Client: The target is a TIGR01244 family phosphatase from Parvularcula: MDRPLNGRITVAGQISPDQLPAIKASGHNVLVDSRPDQEVGDDLQSERMRIAAEAAGLTFHYIPMTPGQMPEPSAVADFLAALQGGKVFAYCGGGPRAIVLASFAAAQEGKPIEEILDDARSAGIDLSPARQQLIERGASEG

The starting nanobody, numbered sequentially along its chain, is: DVQLQASGGGSVQAGGSLRLSCVASQNDSFFTDMGWYRQVPGSQRERVALIGDFYIIYAGSVEGRFTISRDNAKNSIYLQMNNLKPEDSAVYYCRARYKKDYWGQGTQVTVSS

Backbone model:
Amino acid sequence: MDRPLNGRITVAGQISPDQLPAIKASGHNVLVDSRPDQEVGDDLQSERMRIAAEAAGLTFHYIPMTPGQMPEPSAVADFLAALQGGKVFAYCGGGPRAIVLASFAAAQEGKPIEEILDDARSAGIDLSPARQQLIERGASEG
Amino acid sequence: DVQLQASGGGSVQAGGSLRLSCVASQNDSFFTDMGWYRQVPGSQRERVALIGDFYIIYAGSVEGRFTISRDNAKNSIYLQMNNLKPEDSAVYYCRARYKKDYWGQGTQVTVSS
Repeated sequence: MDRPLNGRITVAGQISPDQLPAIKASGHNVLVDSRPDQEVGDDLQSERMRIAAEAAGLTFHYIPMTPGQMPEPSAVADFLAALQGGKVFAYCGGGPRAIVLASFAAAQEGKPIEEILDDARSAGIDLSPARQQLIERGASEG
Repeated sequence: DVQLQASGGGSVQAGGSLRLSCVASQNDSFFTDMGWYRQVPGSQRERVALIGDFYIIYAGSVEGRFTISRDNAKNSIYLQMNNLKPEDSAVYYCRARYKKDYWGQGTQVTVSS
């Protein structure tokens, strides 16, 4: 199930290429695939998803995230670059990695820490244990 | 080899509380996360709660009623289960993840009407 994280970002678990035209039609401009290729079969590889996304009129970014690990600064930078293309639909296997990546991107943009935590909570993840890391990455305290 | 020992199951009336404990034999923090799954006969194990270094996840059916916590000094996680319902009856399994899943032996939770 997809969920809005905020006005610029929708997050989801695994999607199929068949869903991409509907994702475009709902107003998204960019697809971010955060699920590493080693987790999926041939039909869901990032290159297959790229081809389908571009055919549907979406810009595509492959930003793989290891389960349970904090995003590398380069992954956050890549996500911020993806946001330059418009409204982002970001997915992984179950959804949490996309939420984590987007939250650290919001932190790097200087968004308020409580807004970041509330948005993540509404999308299904309690990031309060990462409060200090989010602040260290740029989230404002008030 | 990693071993997980789960305890704290039992029988309780609806509305009651139980606290599950899981102790890991490894005393370092190399696990990416740990958590609780539950299973009723004939169904797949379902995720109940996970705790990692920077996130906590709850199943929607238990949010607000269950609380997962971790004590690194004791290599333990806990699941405080409040306002228990008959639908919470299941075998509860502790799981830890580092490259692969490690599972504890289950502990039975039975909630009677």

Consultant: All structures and binding outcomes here are computational predictions, and none has been measured.

Client: If the binder's Ile56 is mutated to Ser, is the predicted complex more or less stable?

Consultant: Less stable. In CDR2, Ile56 packs against the target's Asp126 and Pro129 and forms a backbone hydrogen bond with Asp126. With serine, the binder cannot be placed reliably. Serine could still make that bond, so the missing hydrophobic bulk is the likelier cause.

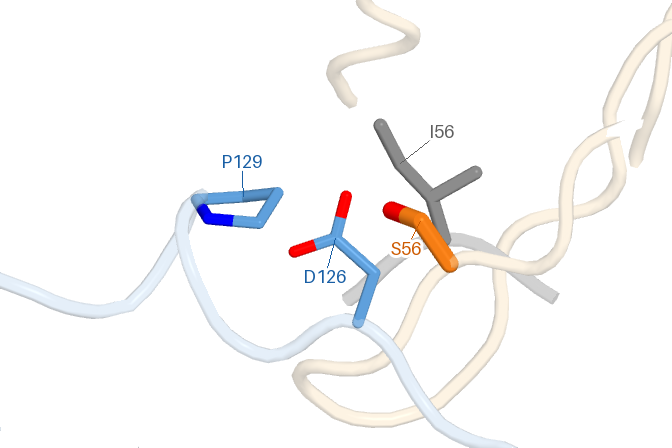
Ile56 to Ser near the target's Asp126 and Pro129, with the old side chain gray, the new one orange and target residues blue. These views use one predicted model apiece and draw its polar contacts as dashes; only those that persist from model to model count as bonds in the text.

Client: Do Phe54 to Tyr, Tyr55 to Trp and Ile56 to Thr together reduce predicted binding?

Consultant: Yes, they reduce it. Phe54 lies against the target's Gly68, Gln69, Met70, Val100 and Ala130, and Tyr55 against its Gly68 and Ile125. The variant has no dependable pose. Added bulk or polarity may disturb this largely nonpolar patch, but no single mutation can be blamed.

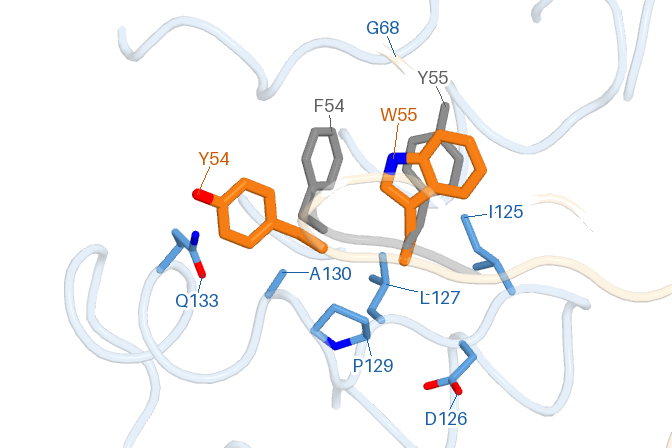
Phe54 to Tyr and Tyr55 to Trp, laid onto the earlier pose, near the target's Gly68, Ile125 and Ala130.

Client: Verdict on Tyr55 to Arg?

Consultant: Strongly detrimental, by prediction. The ring against the target's Gly68 and Ile125 gives way to a flexible, positive side chain, and the binder's placement becomes uncertain. Charge probably suits this greasy spot poorly, especially with the target's Arg97 nearby.

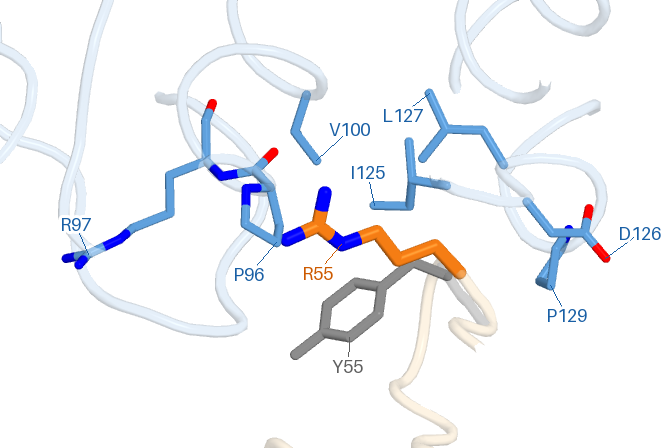
Tyr55 to Arg, laid onto the earlier pose, near the target's Pro96, Arg97, Val100 and Ile125.

Client: True or false: with Tyr55 to His, Ile56 to Leu and the binder's Arg97 to Glu, predicted binding falls below the best design so far.

Consultant: True, it is expected to bind less well. Two CDR2 packing residues change shape, while CDR3's Arg97, which only grazes the target's Pro67 and Gly68, reverses charge. No trustworthy pose emerges, and the effects cannot be separated. We keep the starting design.

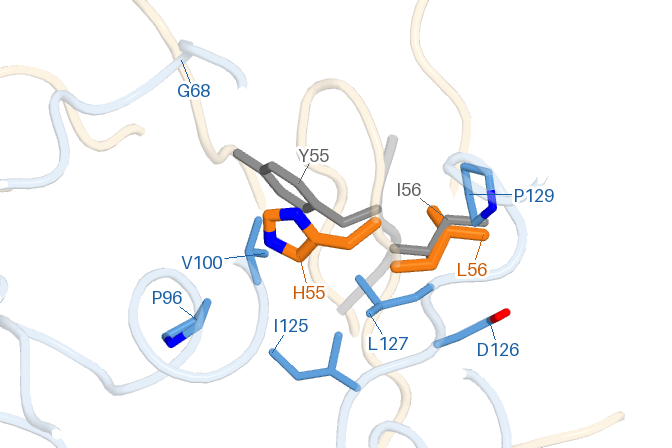
Tyr55 to His and Ile56 to Leu near the target's Gly68, Ile125, Asp126 and Pro129.

Client: Is predicted binding better after Asp53 to Tyr, Phe54 to Leu and Ile57 to Met, or not?

Consultant: Not better; about unchanged, so they are not kept. Leu54 retains only the target's Met70 and Ala130, while Met57 covers its Pro96 and Ile125 as isoleucine does. Tyr53, like the aspartate, merely brushes the target. The binder's Tyr55 trades the target's Gly68 for Pro96. Gains and losses may be cancelling.

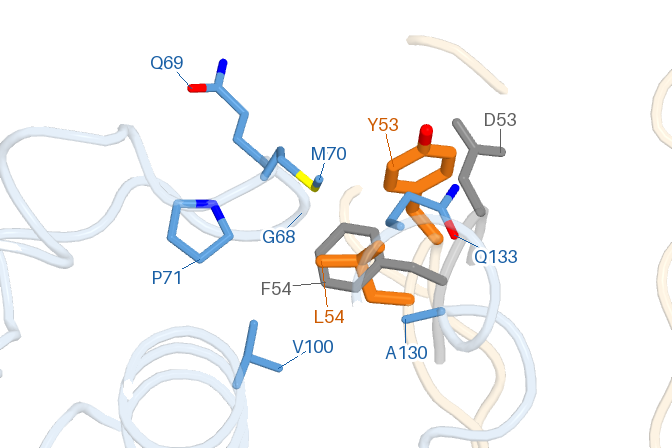
Phe54 to Leu and Asp53 to Tyr near the target's Gly68, Met70, Ala130 and Gln133.

Client: Should Thr32 to Arg, Phe54 to Lys and Tyr98 to Ser be considered a downgrade?

Consultant: Yes, a large predicted downgrade, with no reliable pose. Beforehand, Thr32 in CDR1 only skims the target's Pro67 and Gly68, and Tyr98 in CDR3 has no consistent contact. Lysine in place of a ring against the target's Met70 and Val100 is a plausible culprit, since burying charge is costly, but this step doesn't isolate it.

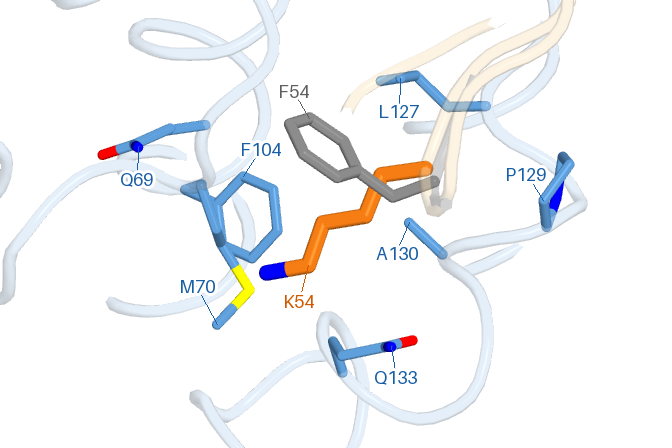
Phe54 to Lys, laid onto the earlier pose, near the target's Met70, Phe104 and Ala130.

Client: With Thr32 to Gly, Ile57 to Val and Tyr98 to Ser, is the modelled complex more or less stable?

Consultant: More stable, making this the best design so far. Gly32 still skims the target's Pro67 and Gly68, Val57 keeps its Ile125 but leaves Pro96, and Ser98 lightly touches its Thr66. The binder's Tyr55 gains a hydrogen bond to the target's Gly68 backbone, although the Arg97 residues of the two chains now sit close, positive against positive. Smaller side chains may let the loops settle better, but the credit belongs to the group.

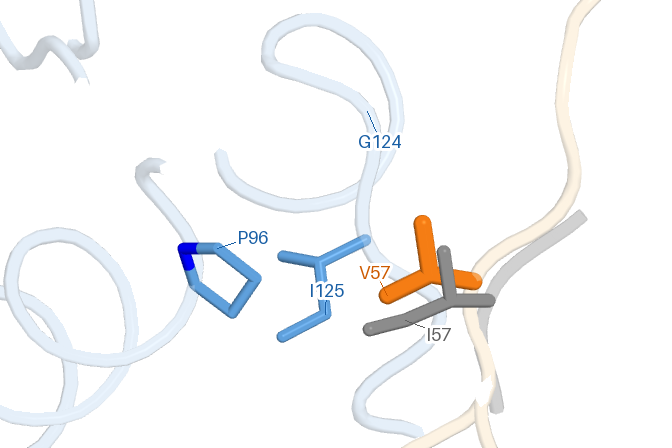
Ile57 to Val near the target's Pro96, Gly124 and Ile125.

Client: Does Tyr55 to Phe reduce predicted binding?

Consultant: Yes, it does. Removing the hydroxyl removes the hydrogen bond to the target's Gly68, and the ring now rests on its Pro96, Val100 and Ile125. The binder's Phe54 also leaves Gly68 and picks up the target's Gln133. The new packing apparently cannot make up for losing hold of the Gly68 loop.

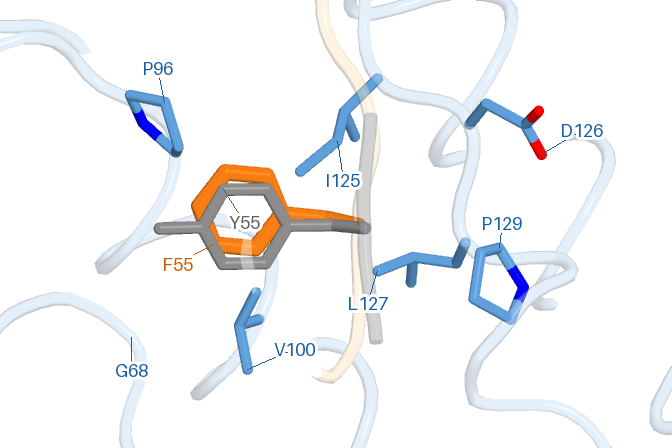
Tyr55 to Phe near the target's Gly68, Pro96, Val100 and Ile125.

Client: Verdict on Gly32 to Pro, Asp53 to Asn and Tyr55 to Gly?

Consultant: Very detrimental in the prediction, which finds no convincing pose. Glycine at 55 gives up both the bond to the target's Gly68 and the packing on its Ile125. That may be enough, though proline could also distort CDR1, and Asn53 is not tested separately.

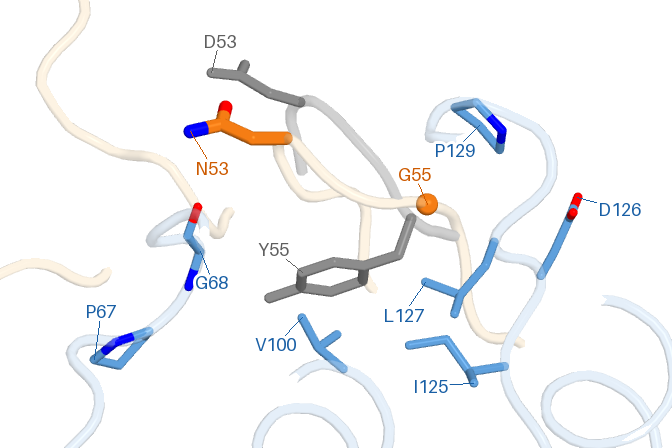
Tyr55 to Gly and Asp53 to Asn, laid onto the earlier pose, near the target's Gly68, Ile125 and Pro129.

Client: True or false: with Asp33 to Glu, the binder is no longer expected to bind as well as the best design so far.

Consultant: False; it is predicted to bind better, and we carry the mutation forward. Asp33 in CDR1 hardly reaches the target's Pro67 and Gly68, whereas Glu33 packs against Pro67. The charge is the same, so the extra methylene probably supplies useful reach.

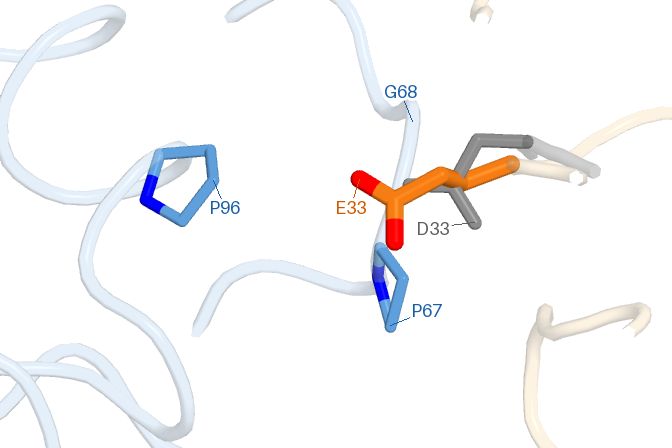
Asp33 to Glu near the target's Pro67, Gly68 and Pro96.

Client: Is computed binding better after Phe54 to Leu on its own, or not?

Consultant: Better, yes, and it joins the best design so far. Leucine keeps the target's Met70 and Ala130 while giving up Gly68, Gln69 and Val100. Its neighbours gain, with Tyr55 packing on the target's Pro96 and Ile56 on its Pro129. A smaller hydrophobic residue seems to let CDR2 seat better. The earlier neutral result with leucine involved other mutations and a different background.

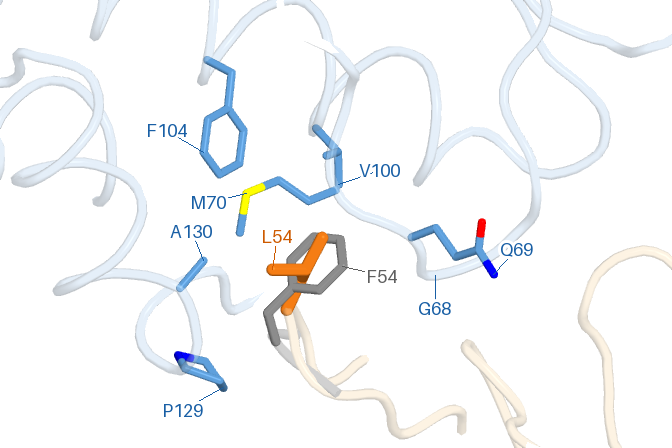
Phe54 to Leu near the target's Met70, Val100, Pro129 and Ala130.

Client: Should Phe30 to Asp count as a downgrade?

Consultant: No, essentially a lateral move in predicted binding, and Phe30 stays. Neither side chain at this CDR1 position makes lasting contact with the target, which probably explains why such a drastic chemical change matters so little.

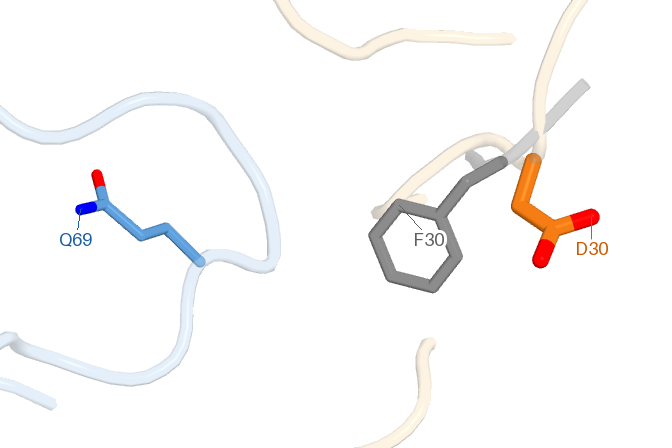
Phe30 to Asp, shown with the target's Gln69.

Client: If Leu54 to Trp goes into the binder, is the predicted complex more or less stable?

Consultant: Less stable. Tryptophan keeps the target's Met70 and Ala130 and adds Gln133, but the binder's Ile56 loses its packing on the target's Pro129. The large ring may push its neighbours out of place, which fits leucine also outperforming phenylalanine.

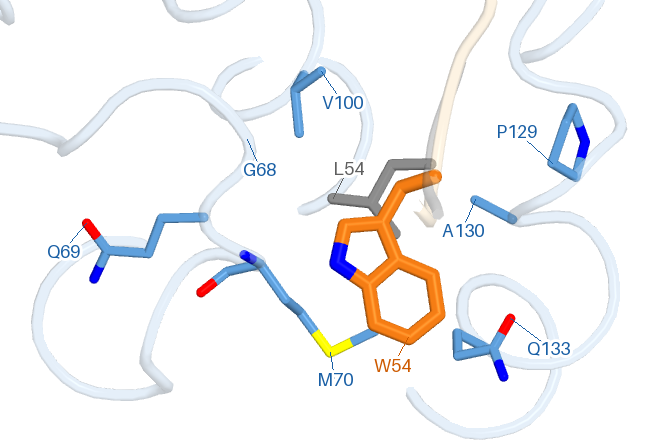
Leu54 to Trp near the target's Met70, Pro129, Ala130 and Gln133.

Client: Does changing Val57 back to Ile reduce predicted binding?

Consultant: Yes, it reduces it. Isoleucine keeps the target's Ile125 and regains its Pro96, so the contacts don't explain the decline. This step does isolate the position, suggesting that valine contributed to the earlier gain from three mutations.

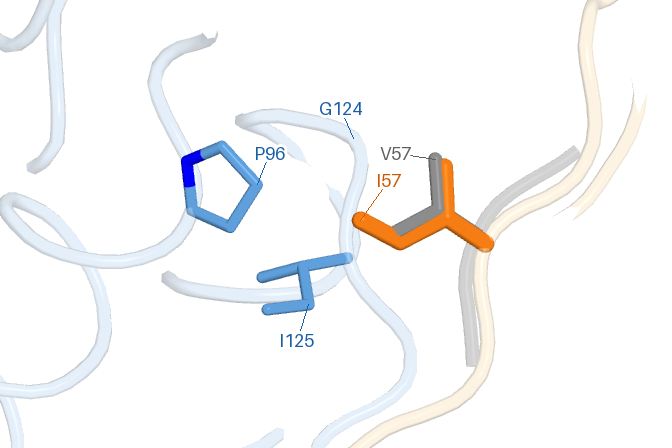
Val57 to Ile near the target's Pro96, Gly124 and Ile125.

Client: Verdict on Tyr55 to Met?

Consultant: Detrimental to modelled binding. Tyrosine now spans the target's Gly68, Pro96, Val100 and Ile125, and methionine holds only Ile125. A new contact between the binder's Leu54 and the target's Phe104 does not compensate. Being hydrophobic seems insufficient here without tyrosine's broad ring and polar tip.

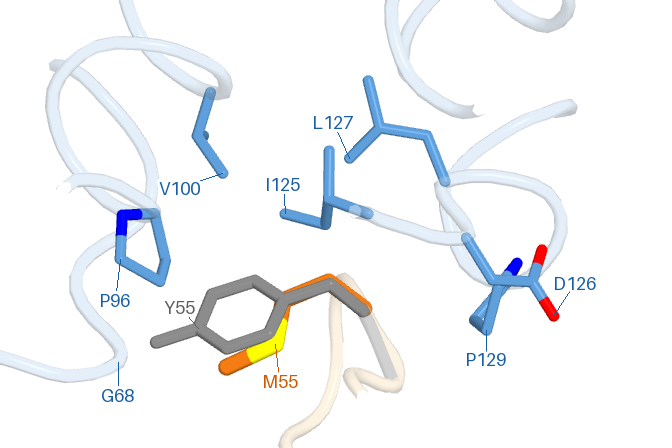
Tyr55 to Met near the target's Gly68, Pro96, Val100 and Ile125.

Client: True or false: Asp53 to Ser leaves predicted binding weaker than in the best design so far.

Consultant: False; it is expected to bind about as well, and Asp53 stays. Aspartate just brushes the target's Pro129, and serine its Gly68 and Pro129. This edge of CDR2 appears to contribute little either way.

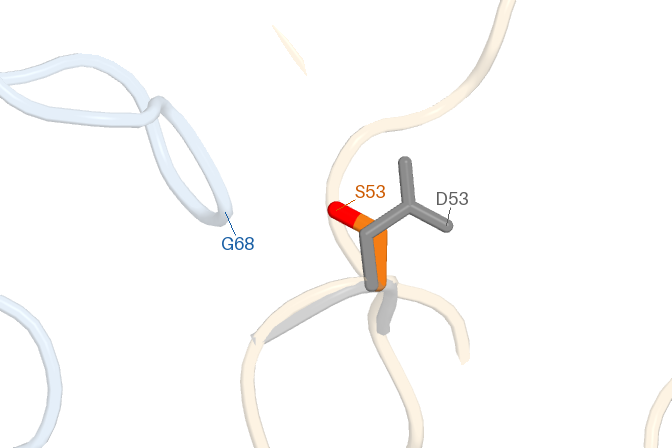
Asp53 to Ser near the target's Gly68.

Client: Is predicted binding better after Tyr55 to Asp, or not?

Consultant: Not. It's far worse, and the binder has no well-defined placement. A short, charged side chain is unlikely to cover the target's Pro96, Val100 and Ile125 as tyrosine does. Arginine also fares very badly, so this site seems to reject either charge.

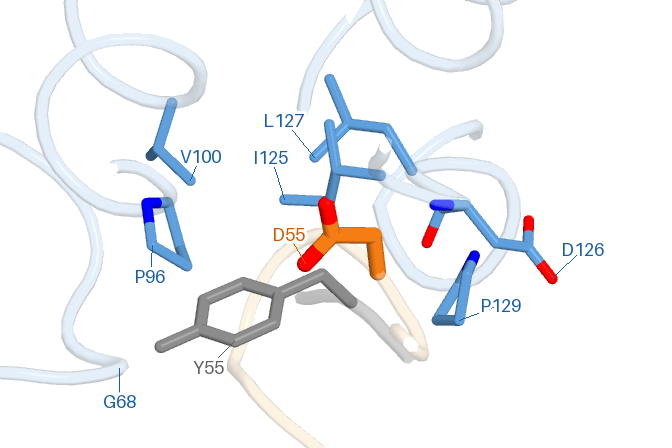
Tyr55 to Asp, laid onto the earlier pose, near the target's Gly68, Pro96, Val100 and Ile125.

Client: Should Gly32 to Glu be considered a downgrade?

Consultant: Yes, a large one by prediction. Where glycine only skims the target's Pro67 and Gly68, glutamate packs against its Gln69 and hydrogen-bonds to it. However, the binder's Glu33 comes off the target's Pro67, and Ile56 off its Pro129. Accommodating the side chain probably shifts the binder, costing more than the new bond returns.

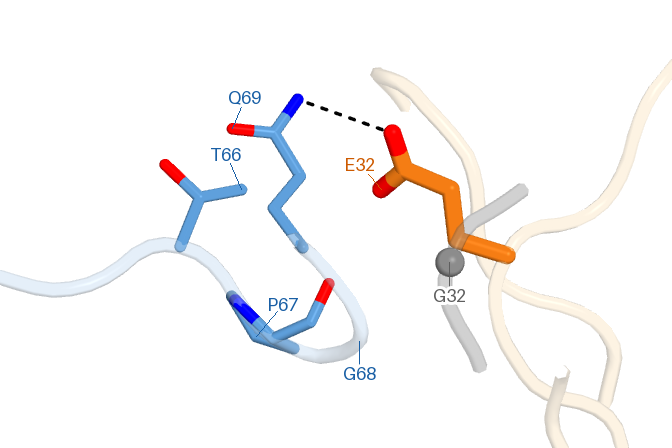
Gly32 to Glu near the target's Pro67, Gly68 and Gln69.

Client: Which design is best overall?

Consultant: The one carrying Thr32 to Gly, Asp33 to Glu, Phe54 to Leu, Ile57 to Val and Tyr98 to Ser. It is predicted to bind far better than the start, and its interface is modelled with confidence.

Its sequence is: DVQLQASGGGSVQAGGSLRLSCVASQNDSFFGEMGWYRQVPGSQRERVALIGDLYIVYAGSVEGRFTISRDNAKNSIYLQMNNLKPEDSAVYYCRARSKKDYWGQGTQVTVSS

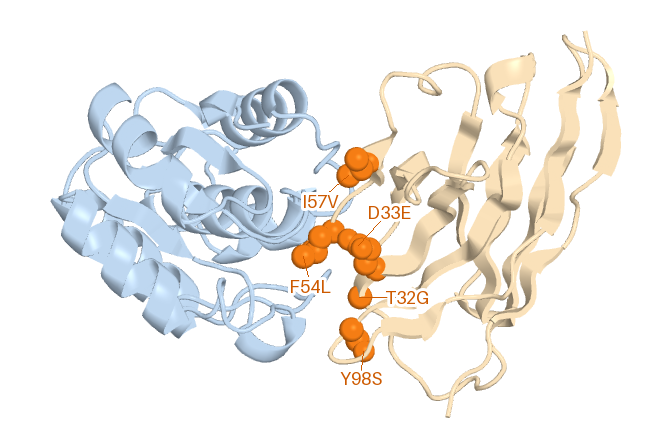
The whole final complex, with the target pale blue, the binder pale orange and side chains that differ from the start as orange spheres.

Client: What does this target want from a binder?

Consultant: The predictions favor a closely fitted, mostly hydrophobic CDR2. Position 54 prefers leucine to large rings against the target's Met70 and Ala130. Position 55 wants tyrosine across the target's Gly68, Pro96, Val100 and Ile125; every replacement tried, alone or in combination, fares worse. Ile56 supplies packing on the target's Pro129 and a backbone hydrogen bond to its Asp126, and compact Val57 suits its Ile125.

Around that core, they favor glycine at binder position 32 and glutamate at 33, reaching the target's Pro67. The binder's Arg97 also packs on Pro67 and forms a salt bridge with the target's Glu39, despite lying near the target's own Arg97. Neither it nor Ser98 is tested alone, and positions 30 and 53 appear tolerant.

They argue against charge at 55 and probably 54, small polar residues at 56, and extra bulk at 32, 54 or 57, even when it adds a contact.